User: What is the target, and where does the nanobody sit on it? These are the sequences.

Target: MTEITNLQDKVDVDETLLNIITQAVSLTLNEEGRAGVVSIALVDNNYIQSLNREYRQKDVPTDVLSFPLADDKDDEVLGDVVISLEKAAEQAKEYGHSFFREVAFLTVHGVLHLLGHDHYEEEETRIMREKEEKILSALGLER

Starting nanobody: QVQLQESGGGLVQAGGSLRLSCAASGNTRSLYVMGWYRQAPGKEREFVAAILYTGIGLYADSVKGRFTISRDNAKNTVYLQMNSLKPEDTAVYYCASFALAYWGQGTQVTVSS

Co-folded model of the target and the binder:
């Protein structure tokens, strides 16, 4: 299940975007064999930079951050995923693909991190990219 | 249904502190992202702070460094610690569930010079 909260006004949020995020979360959880609630917070570069500074000691904007819930077996919430829609729009232009694809990618990437996936090593990176592209293909948002 | 009840407002001198509380009751399953708005006389309602389910806080630039938001999920309660208060912080403060687009009745904060 997906709970989406819009905390920014730099980028318009419409029903199509909300549906894409919801589907991206659902498909990622299903592919990973997991159940629970993912809370998605949509922010701007200023807010995500402040989080990146405070919780990752990096004073630059980033595109997505994941905060897993502390170990609580009775809570169905898996954690929070924070996405900068401003950064997503910038990256979509830079990379030459749609805004919808970029947000879907960041959503999948953030949920995989929430579930304990990493990309610090080459093999981990390849596995994550394969999972991400499989889900994006299922959404019709390839390339 | 969920009910949100704010408390802790009042009159305080500039430089002082107040701690607001927001207790949620009823159906509390949808309290993922909580926070505070404020509305000063003659102004539009303005975002103050939000707190994510995991306790991550987000702040408006005007209060960053002076206000701290926190939550106790077991008690369904959100807090706003307001330090170094200024006359421009004078407003009605509303506790909000951003996911439900719902807010409480508000609590008055008045900061005198």
């Amino acid at each position: 299940m997906t709970e989406i909260t819009n905390l920014q006004d730099k980028v318009d949020v419409d029903e199509t975007l909300l549906n894409i995020i919801t589907q991206a979360v659902s498909l990622t959880l299903n592919e990973e064999g997991r159940a629970g609630v993912v809370s998605i917070a949509l922010v701007d570069n200023n807010y995500i930079q402040s989080l990146n500074r405070e919780y990752r000691q990096k004073d630059v904007p980033t595109d997505v951050l994941s905060f897993p819930l502390a170990d609580d077996k009775d809570d169905e919430v898996l954690g929070d995923v924070v996405i900068s829609l401003e950064k997503a729009a910038e990256q979509a232009k830079e990379y030459g693909h749609s805004f919808f694809r970029e947000v879907a990618f960041l959503t999948v990437h953030g949920v995989l991190h929430l579930l304990g996936h990493d990309h610090y090593e080459e093999e981990e990176t390849r596995i994550m990219r394969e999972k991400e592209e499989k889900i994006l293909s299922a959404l019709g948002l390839e390339r | 249904q969920v009910q949100l009840q704010e408390s802790g407002g009042g009159l305080v001198q500039a430089g002082g502190s107040l701690r607001l509380s927001c207790a949620a009751s009823g159906n509390t399953r949808s309290l993922y992202v909580m926070g505070w708005y404020r509305q000063a006389p003659g102004k539009e309602r303005e975002f103050v702070a939000a707190i994510l389910y995991t306790g991550i806080g987000l702040y408006a630039d005007s209060v960053k460094g002076r206000f701290t938001i926190s939550r106790d999920n077991a008690k369904n309660t959100v807090y706003l610690q307001m330090n170094s208060l200024k006359p421009e912080d004078t407003a009605v403060y509303y506790c909000a569930s951003f996911a439900l687009a719902y807010w409480g009745q508000g609590t008055q904060v008045t900061v005198s010079s």

Reply: The target is the endoribonuclease YbeY from Bacillota. The site spans its strands around E3, T5, A41, F67 and D80, the helical residues Y47, L51 and Y55, and an acidic loop running from D74 to V77. Numbering is sequential along each chain, with no antibody scheme. All structures and changes in binding here are predictions, not measurements.

User: Each round builds on the best design so far, the parent. What does Y32L/V33P/Y53H do to the starting nanobody?

Reply: It ranks far lower and is dropped. In the parent, binder Y32 lies against target E3, V37 and V77, binder V33 against target T5 and L7, and binder Y53 hydrogen-bonds to target D75. The variant cannot be placed reliably. Replacing both tyrosines may strip away too much contact, but the three effects cannot be separated.

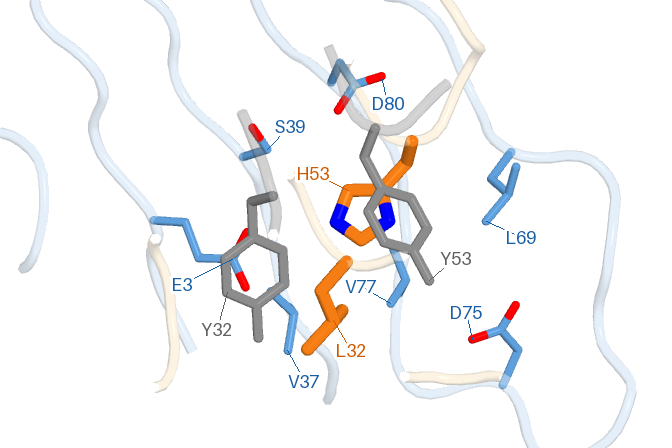
Y53H and Y32L near target E3, V37, D75 and V77, with old side chains gray, new ones orange and target residues blue. In every panel, a dashed line is a polar contact in that particular model; the text follows the consensus of the predictions, so the two can differ.

User: What about V33I/G55I/L58M?

Reply: This combination is predicted to bind worse. Binder I33 keeps target T5 but trades L7 for A41, while binder M58 keeps target L51 but trades Y47 for L7. Binder I55 finds no lasting partner, whereas glycine grazed target Y55. The added hydrophobic bulk seems mostly to rearrange contacts.

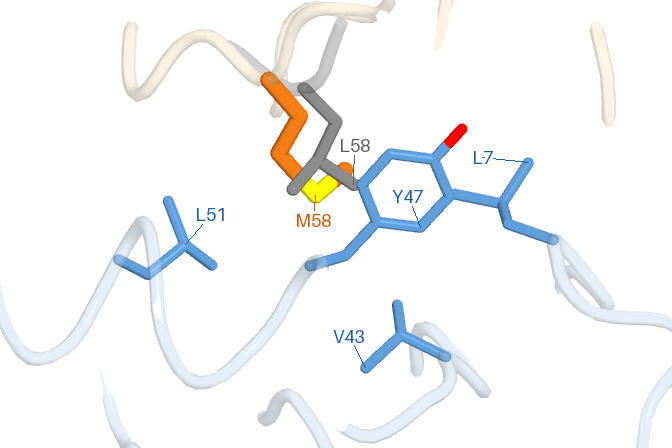
L58M beside target L7, V43, Y47 and L51.

User: And V33L alone?

Reply: It ranks lower. This CDR1 position still meets target T5 and L7, but elsewhere binder L58 loses target Y47. Leucine is longer than valine and branches farther from the backbone, so it may nudge the nanobody out of its fit.

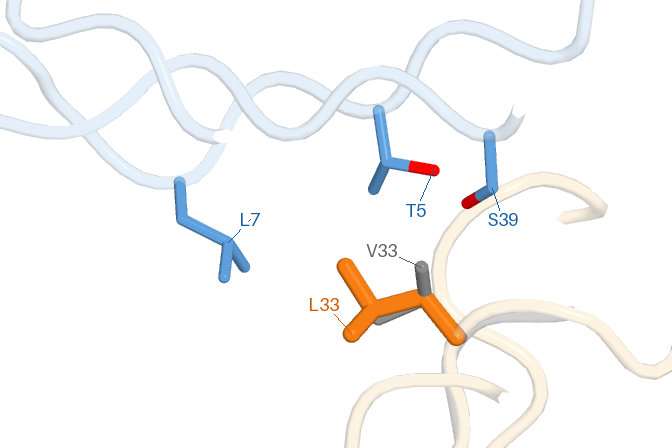
V33L with target T5, L7 and S39.

User: How does G57N fare?

Reply: Predicted binding is far worse. Glycine at this CDR2 position only brushes target L51 and Y55, and asparagine does the same while also skimming E54. Those contacts do not explain so large a drop. Perhaps the loop needs a backbone shape that glycine adopts more easily.

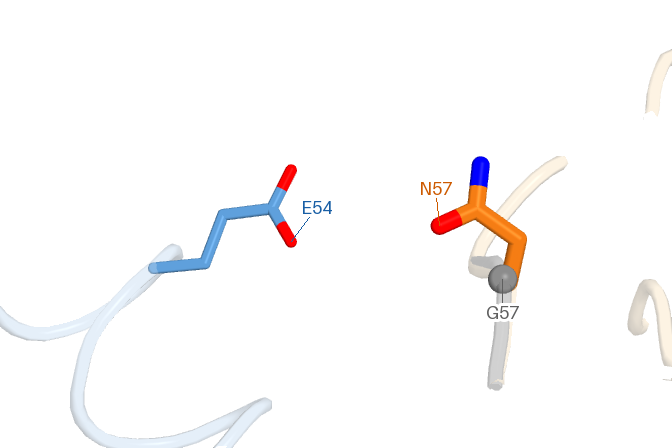
G57N next to target E54.

User: What happens with L52R/G57D?

Reply: The pair ranks far lower, with no dependable placement on the target. In the parent, binder L52 rests against target A41 and D80. Arginine might seem a partner for that aspartate, but a long charged side chain may not fit there. Binder G57 is also replaced again, so either substitution could be responsible.

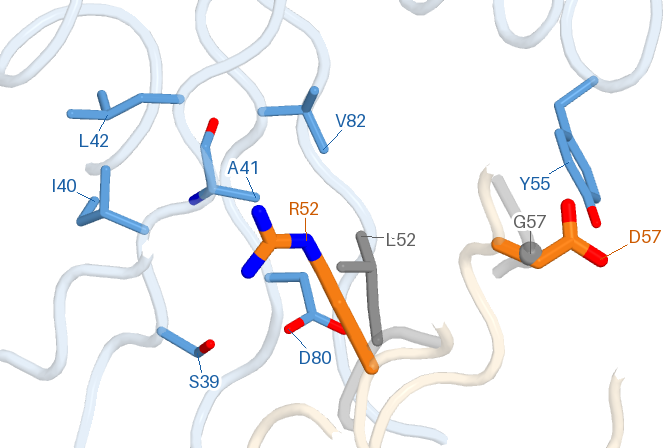
L52R/G57D laid onto the parent's pose, near target A41, Y55, D80 and V82.

User: What does Y32H/G55A give?

Reply: A design predicted to bind worse. Binder H32 keeps target E3 but loses V37 and V77, which suggests that the smaller, more polar ring covers those valines poorly. Binder A55 stays at the fringe of target Y55, and its neighbour T54 loses target G79, so the alanine may contribute too.

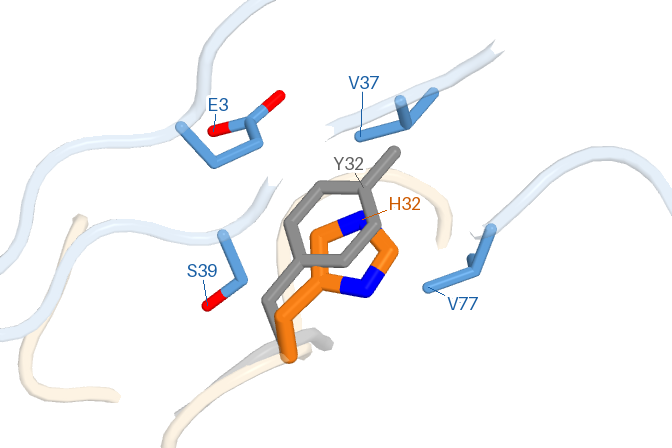
Y32H among target E3, V37, S39 and V77.

User: How about L52M/Y53N in CDR2?

Reply: It ranks far below the parent. Binder M52 keeps target A41 and D80 and adds S39. Binder N53 retains target V77 and the backbone hydrogen bond to D80, but loses L69 and D75. The whole pose shifts: binder V33 moves from target T5 to E3, binder F47 gains target L7, and binder T54 and I56 lose target G79 and L51, respectively. The new contacts apparently do not repay the losses.

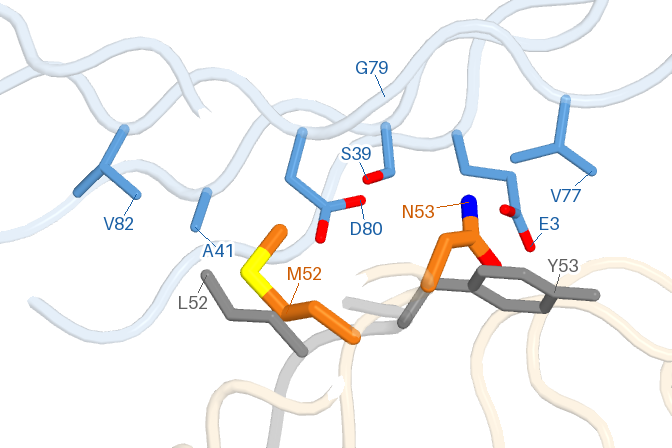
Y53N and L52M with target S39, A41, V77 and D80.

User: And Y53I by itself?

Reply: It is predicted to bind worse. Like asparagine, isoleucine keeps target V77 and the backbone bond to D80, while giving up L69 and the hydrogen bond to D75. Binder Y32 also slips off target V77. This single substitution suggests that tyrosine's reach and hydroxyl suit a loop that mixes hydrophobic and acidic residues.

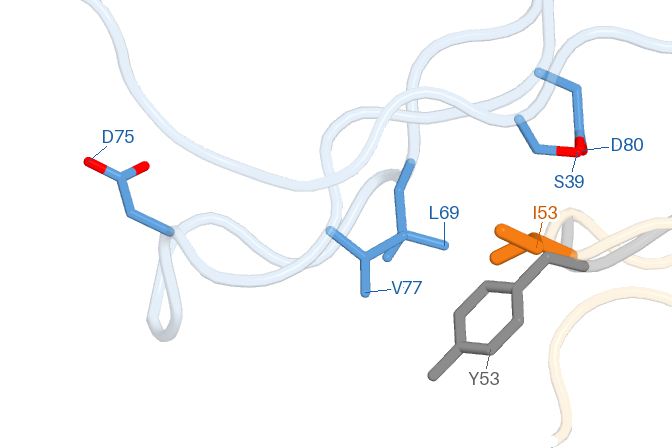
Y53I beside target L69, D75, V77 and D80.

User: What does L52V do?

Reply: It ranks far lower, so the starting design remains the parent. No trustworthy pose emerges to compare with leucine's contacts at target A41 and D80. Valine is also hydrophobic but is shorter and branches earlier, so length and shape probably matter here.

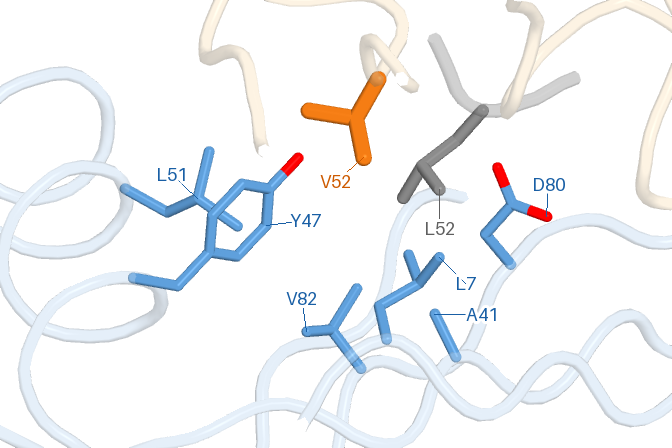
L52V with target A41, D80 and V82.

User: What about A99G in CDR3?

Reply: This one is predicted to bind better and becomes the parent. Alanine makes only glancing contact with target T5, and glycine lightly touches both E3 and T5. That small difference hardly explains the gain, though removing the methyl group may let the backbone settle closer to the target strand.

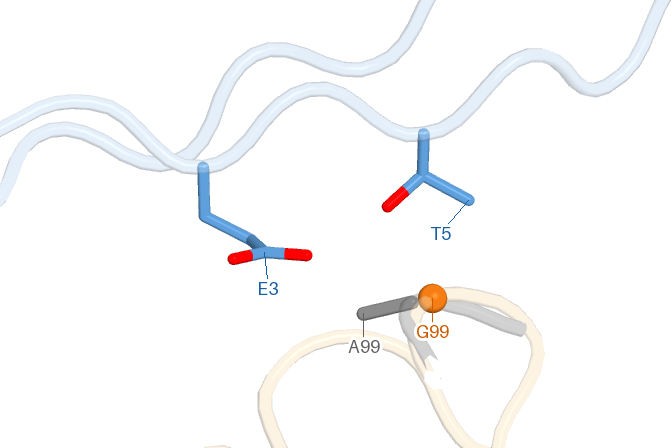
A99G near target E3 and T5.

User: How does L100W fare on that parent?

Reply: It ranks lower and is not kept. Neither leucine nor tryptophan holds a consistent target contact from this CDR3 position. Elsewhere, binder R29 gains a salt bridge to target E76, while binder T54 loses target F67. In this setting the large ring may disturb the fit without finding a surface to cover.

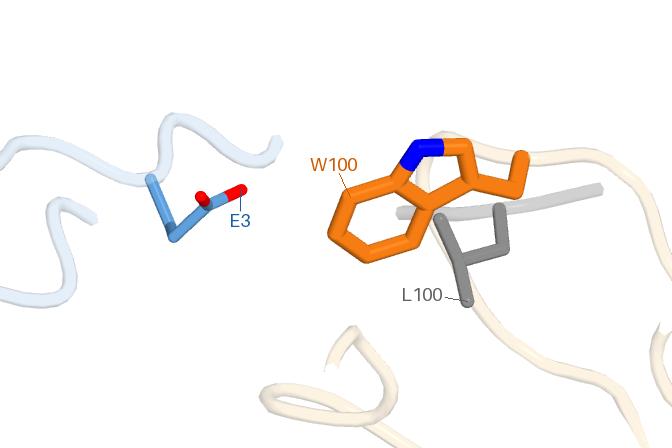
L100W with target E3.

User: And V33I/I56P/L100W?

Reply: Together they rank higher, and all three are carried forward. Binder W100 now lies against target T5 and L7 and hydrogen-bonds to the backbone of N6, using both its broad ring and, presumably, its ring NH. Binder I33 adds target A41 to the T5 contact valine had. Binder P56 keeps target Y55 and F67 but releases L51. Elsewhere, binder L52 gains target F67 and V82, and binder A50 picks up target L7 as binder F98 leaves it.

Since L100W alone ranks lower, its value seems to depend on its company. Proline may stiffen CDR2 and isoleucine may adjust the seating, but no single substitution can take the credit.

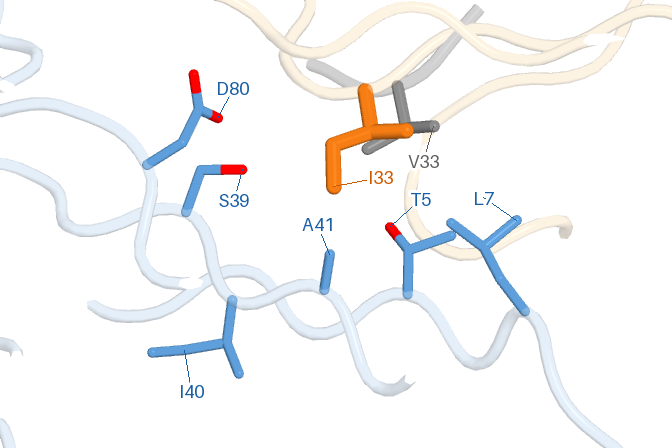
V33I among target T5, L7, S39 and A41.

User: What comes of L52S/Y59F/G99M?

Reply: It is predicted to bind far worse, and its position on the target is uncertain. In the parent, binder L52 contacts target F67, D80 and V82, binder G99 now makes a backbone hydrogen bond to target E3, and binder Y59 just grazes target Y47. Serine would remove hydrophobic packing and methionine could crowd the backbone bond, although neither effect is isolated.

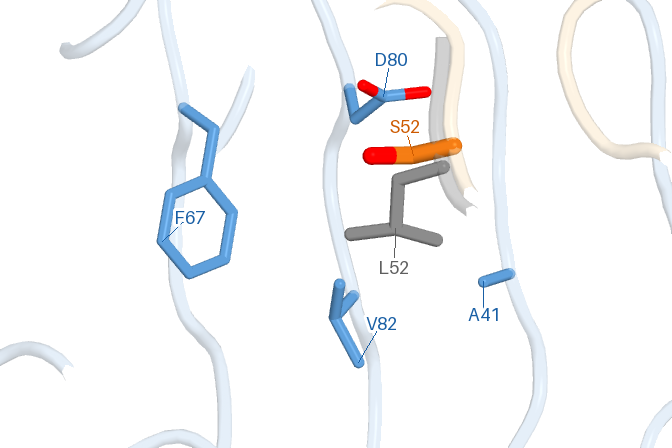
L52S laid onto the parent's pose, with target A41, F67, D80 and V82.

User: How does Y32H/L52N/P56V compare?

Reply: It ranks far lower, without a reliable pose. The substitutions alter three contact points at once: binder Y32 on target E3, V37 and V77, binder L52 on target F67, D80 and V82, and binder P56 on target Y55 and F67. Polar asparagine plausibly suits leucine's place poorly, in keeping with the other replacements there.

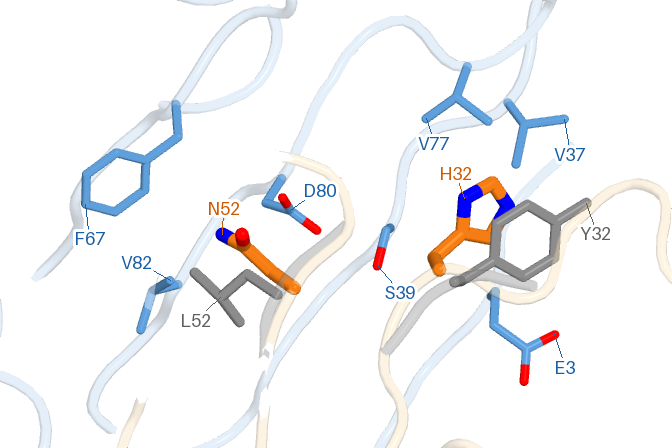
Y32H and L52N laid onto the parent's pose, near target E3, V37, F67, V77 and D80.

User: What about S30R/F98G?

Reply: The pair is predicted to bind better and becomes the parent. Binder S30 only skims target D75, whereas R30 lightly touches D74, D75 and E76. A positive charge near that acidic loop may help even without a steady salt bridge. Binder position 98 just brushes target E3 before and after, so the phenylalanine ring may have become dispensable. Binder L52 loses target V82. These contacts leave open which substitution helps.

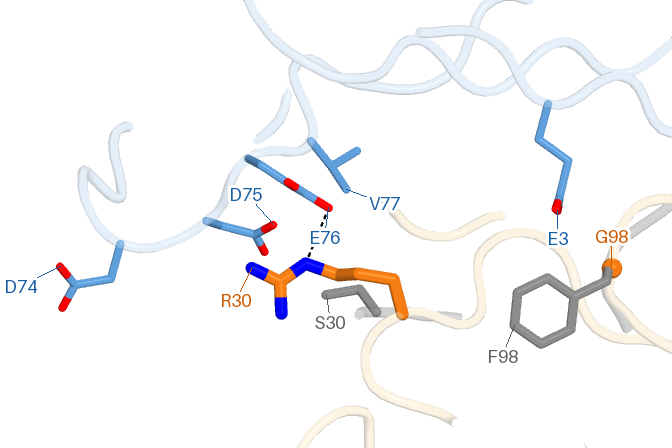
S30R/F98G with target E3, D74, D75 and E76.

User: And R30K/I33L/T54R?

Reply: That round ranks far lower and yields no convincing pose, so the parent stays. Binder T54 nestles among target F67, L69, G79 and D80, hydrogen-bonding to D80 through both backbone and side chain. Arginine is probably too large for that space. However, I33L also changes the residue against target T5 and A41, and leucine there ranked lower before. R30K preserves the charge near the acidic loop.

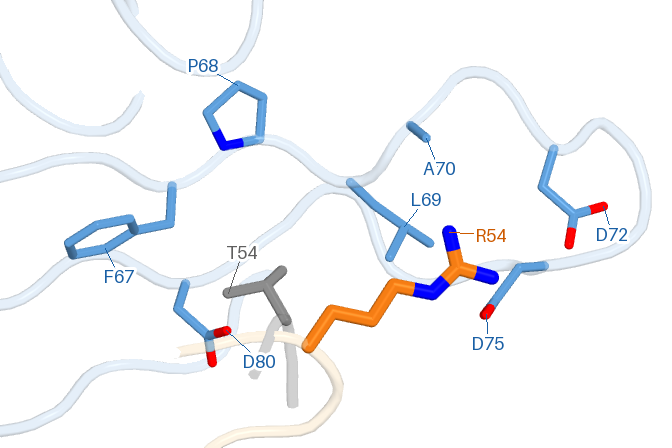
T54R laid onto the parent's pose, near target F67, L69, D75 and D80.

User: Which design ranks highest overall?

Reply: The one carrying S30R/V33I/I56P/F98G/A99G/L100W. It is predicted to bind far better than the start, and its interface is modelled with confidence.

Final nanobody: QVQLQESGGGLVQAGGSLRLSCAASGNTRRLYIMGWYRQAPGKEREFVAAILYTGPGLYADSVKGRFTISRDNAKNTVYLQMNSLKPEDTAVYYCASGGWAYWGQGTQVTVSS

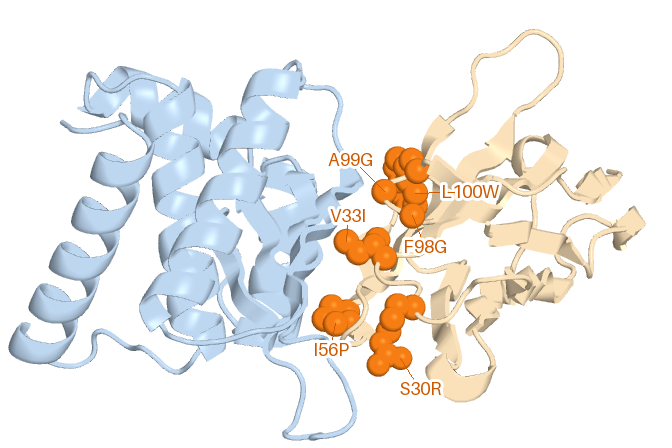
The final complex, with the target pale blue, the binder pale orange and side chains that differ from the start as orange spheres.

User: So what does this target want from a binder?

Reply: The predictions favor a CDR2 core of leucine at 52 against target F67 and D80, tyrosine at 53 reaching target L69, D75 and V77, and a small hydrogen-bonding threonine at 54 on target D80. Binder Y32 covers target V37 and V77 and, in the final design, hydrogen-bonds to E76. Hydrophobic binder residues F47, P56 and L58 cover the helical part of the site.

Along the target's E3 to L7 stretch, they favor glycine at binder 99, and tryptophan at 100 when accompanied by I33 and P56. Arginine at 30 beside the acidic loop is favored together with glycine at 98.

They disfavor shortening L52, giving up the ring at 53, leucine at 33 and asparagine at 57. Replacing Y32 or T54 also looks risky, though that evidence comes only from combined substitutions.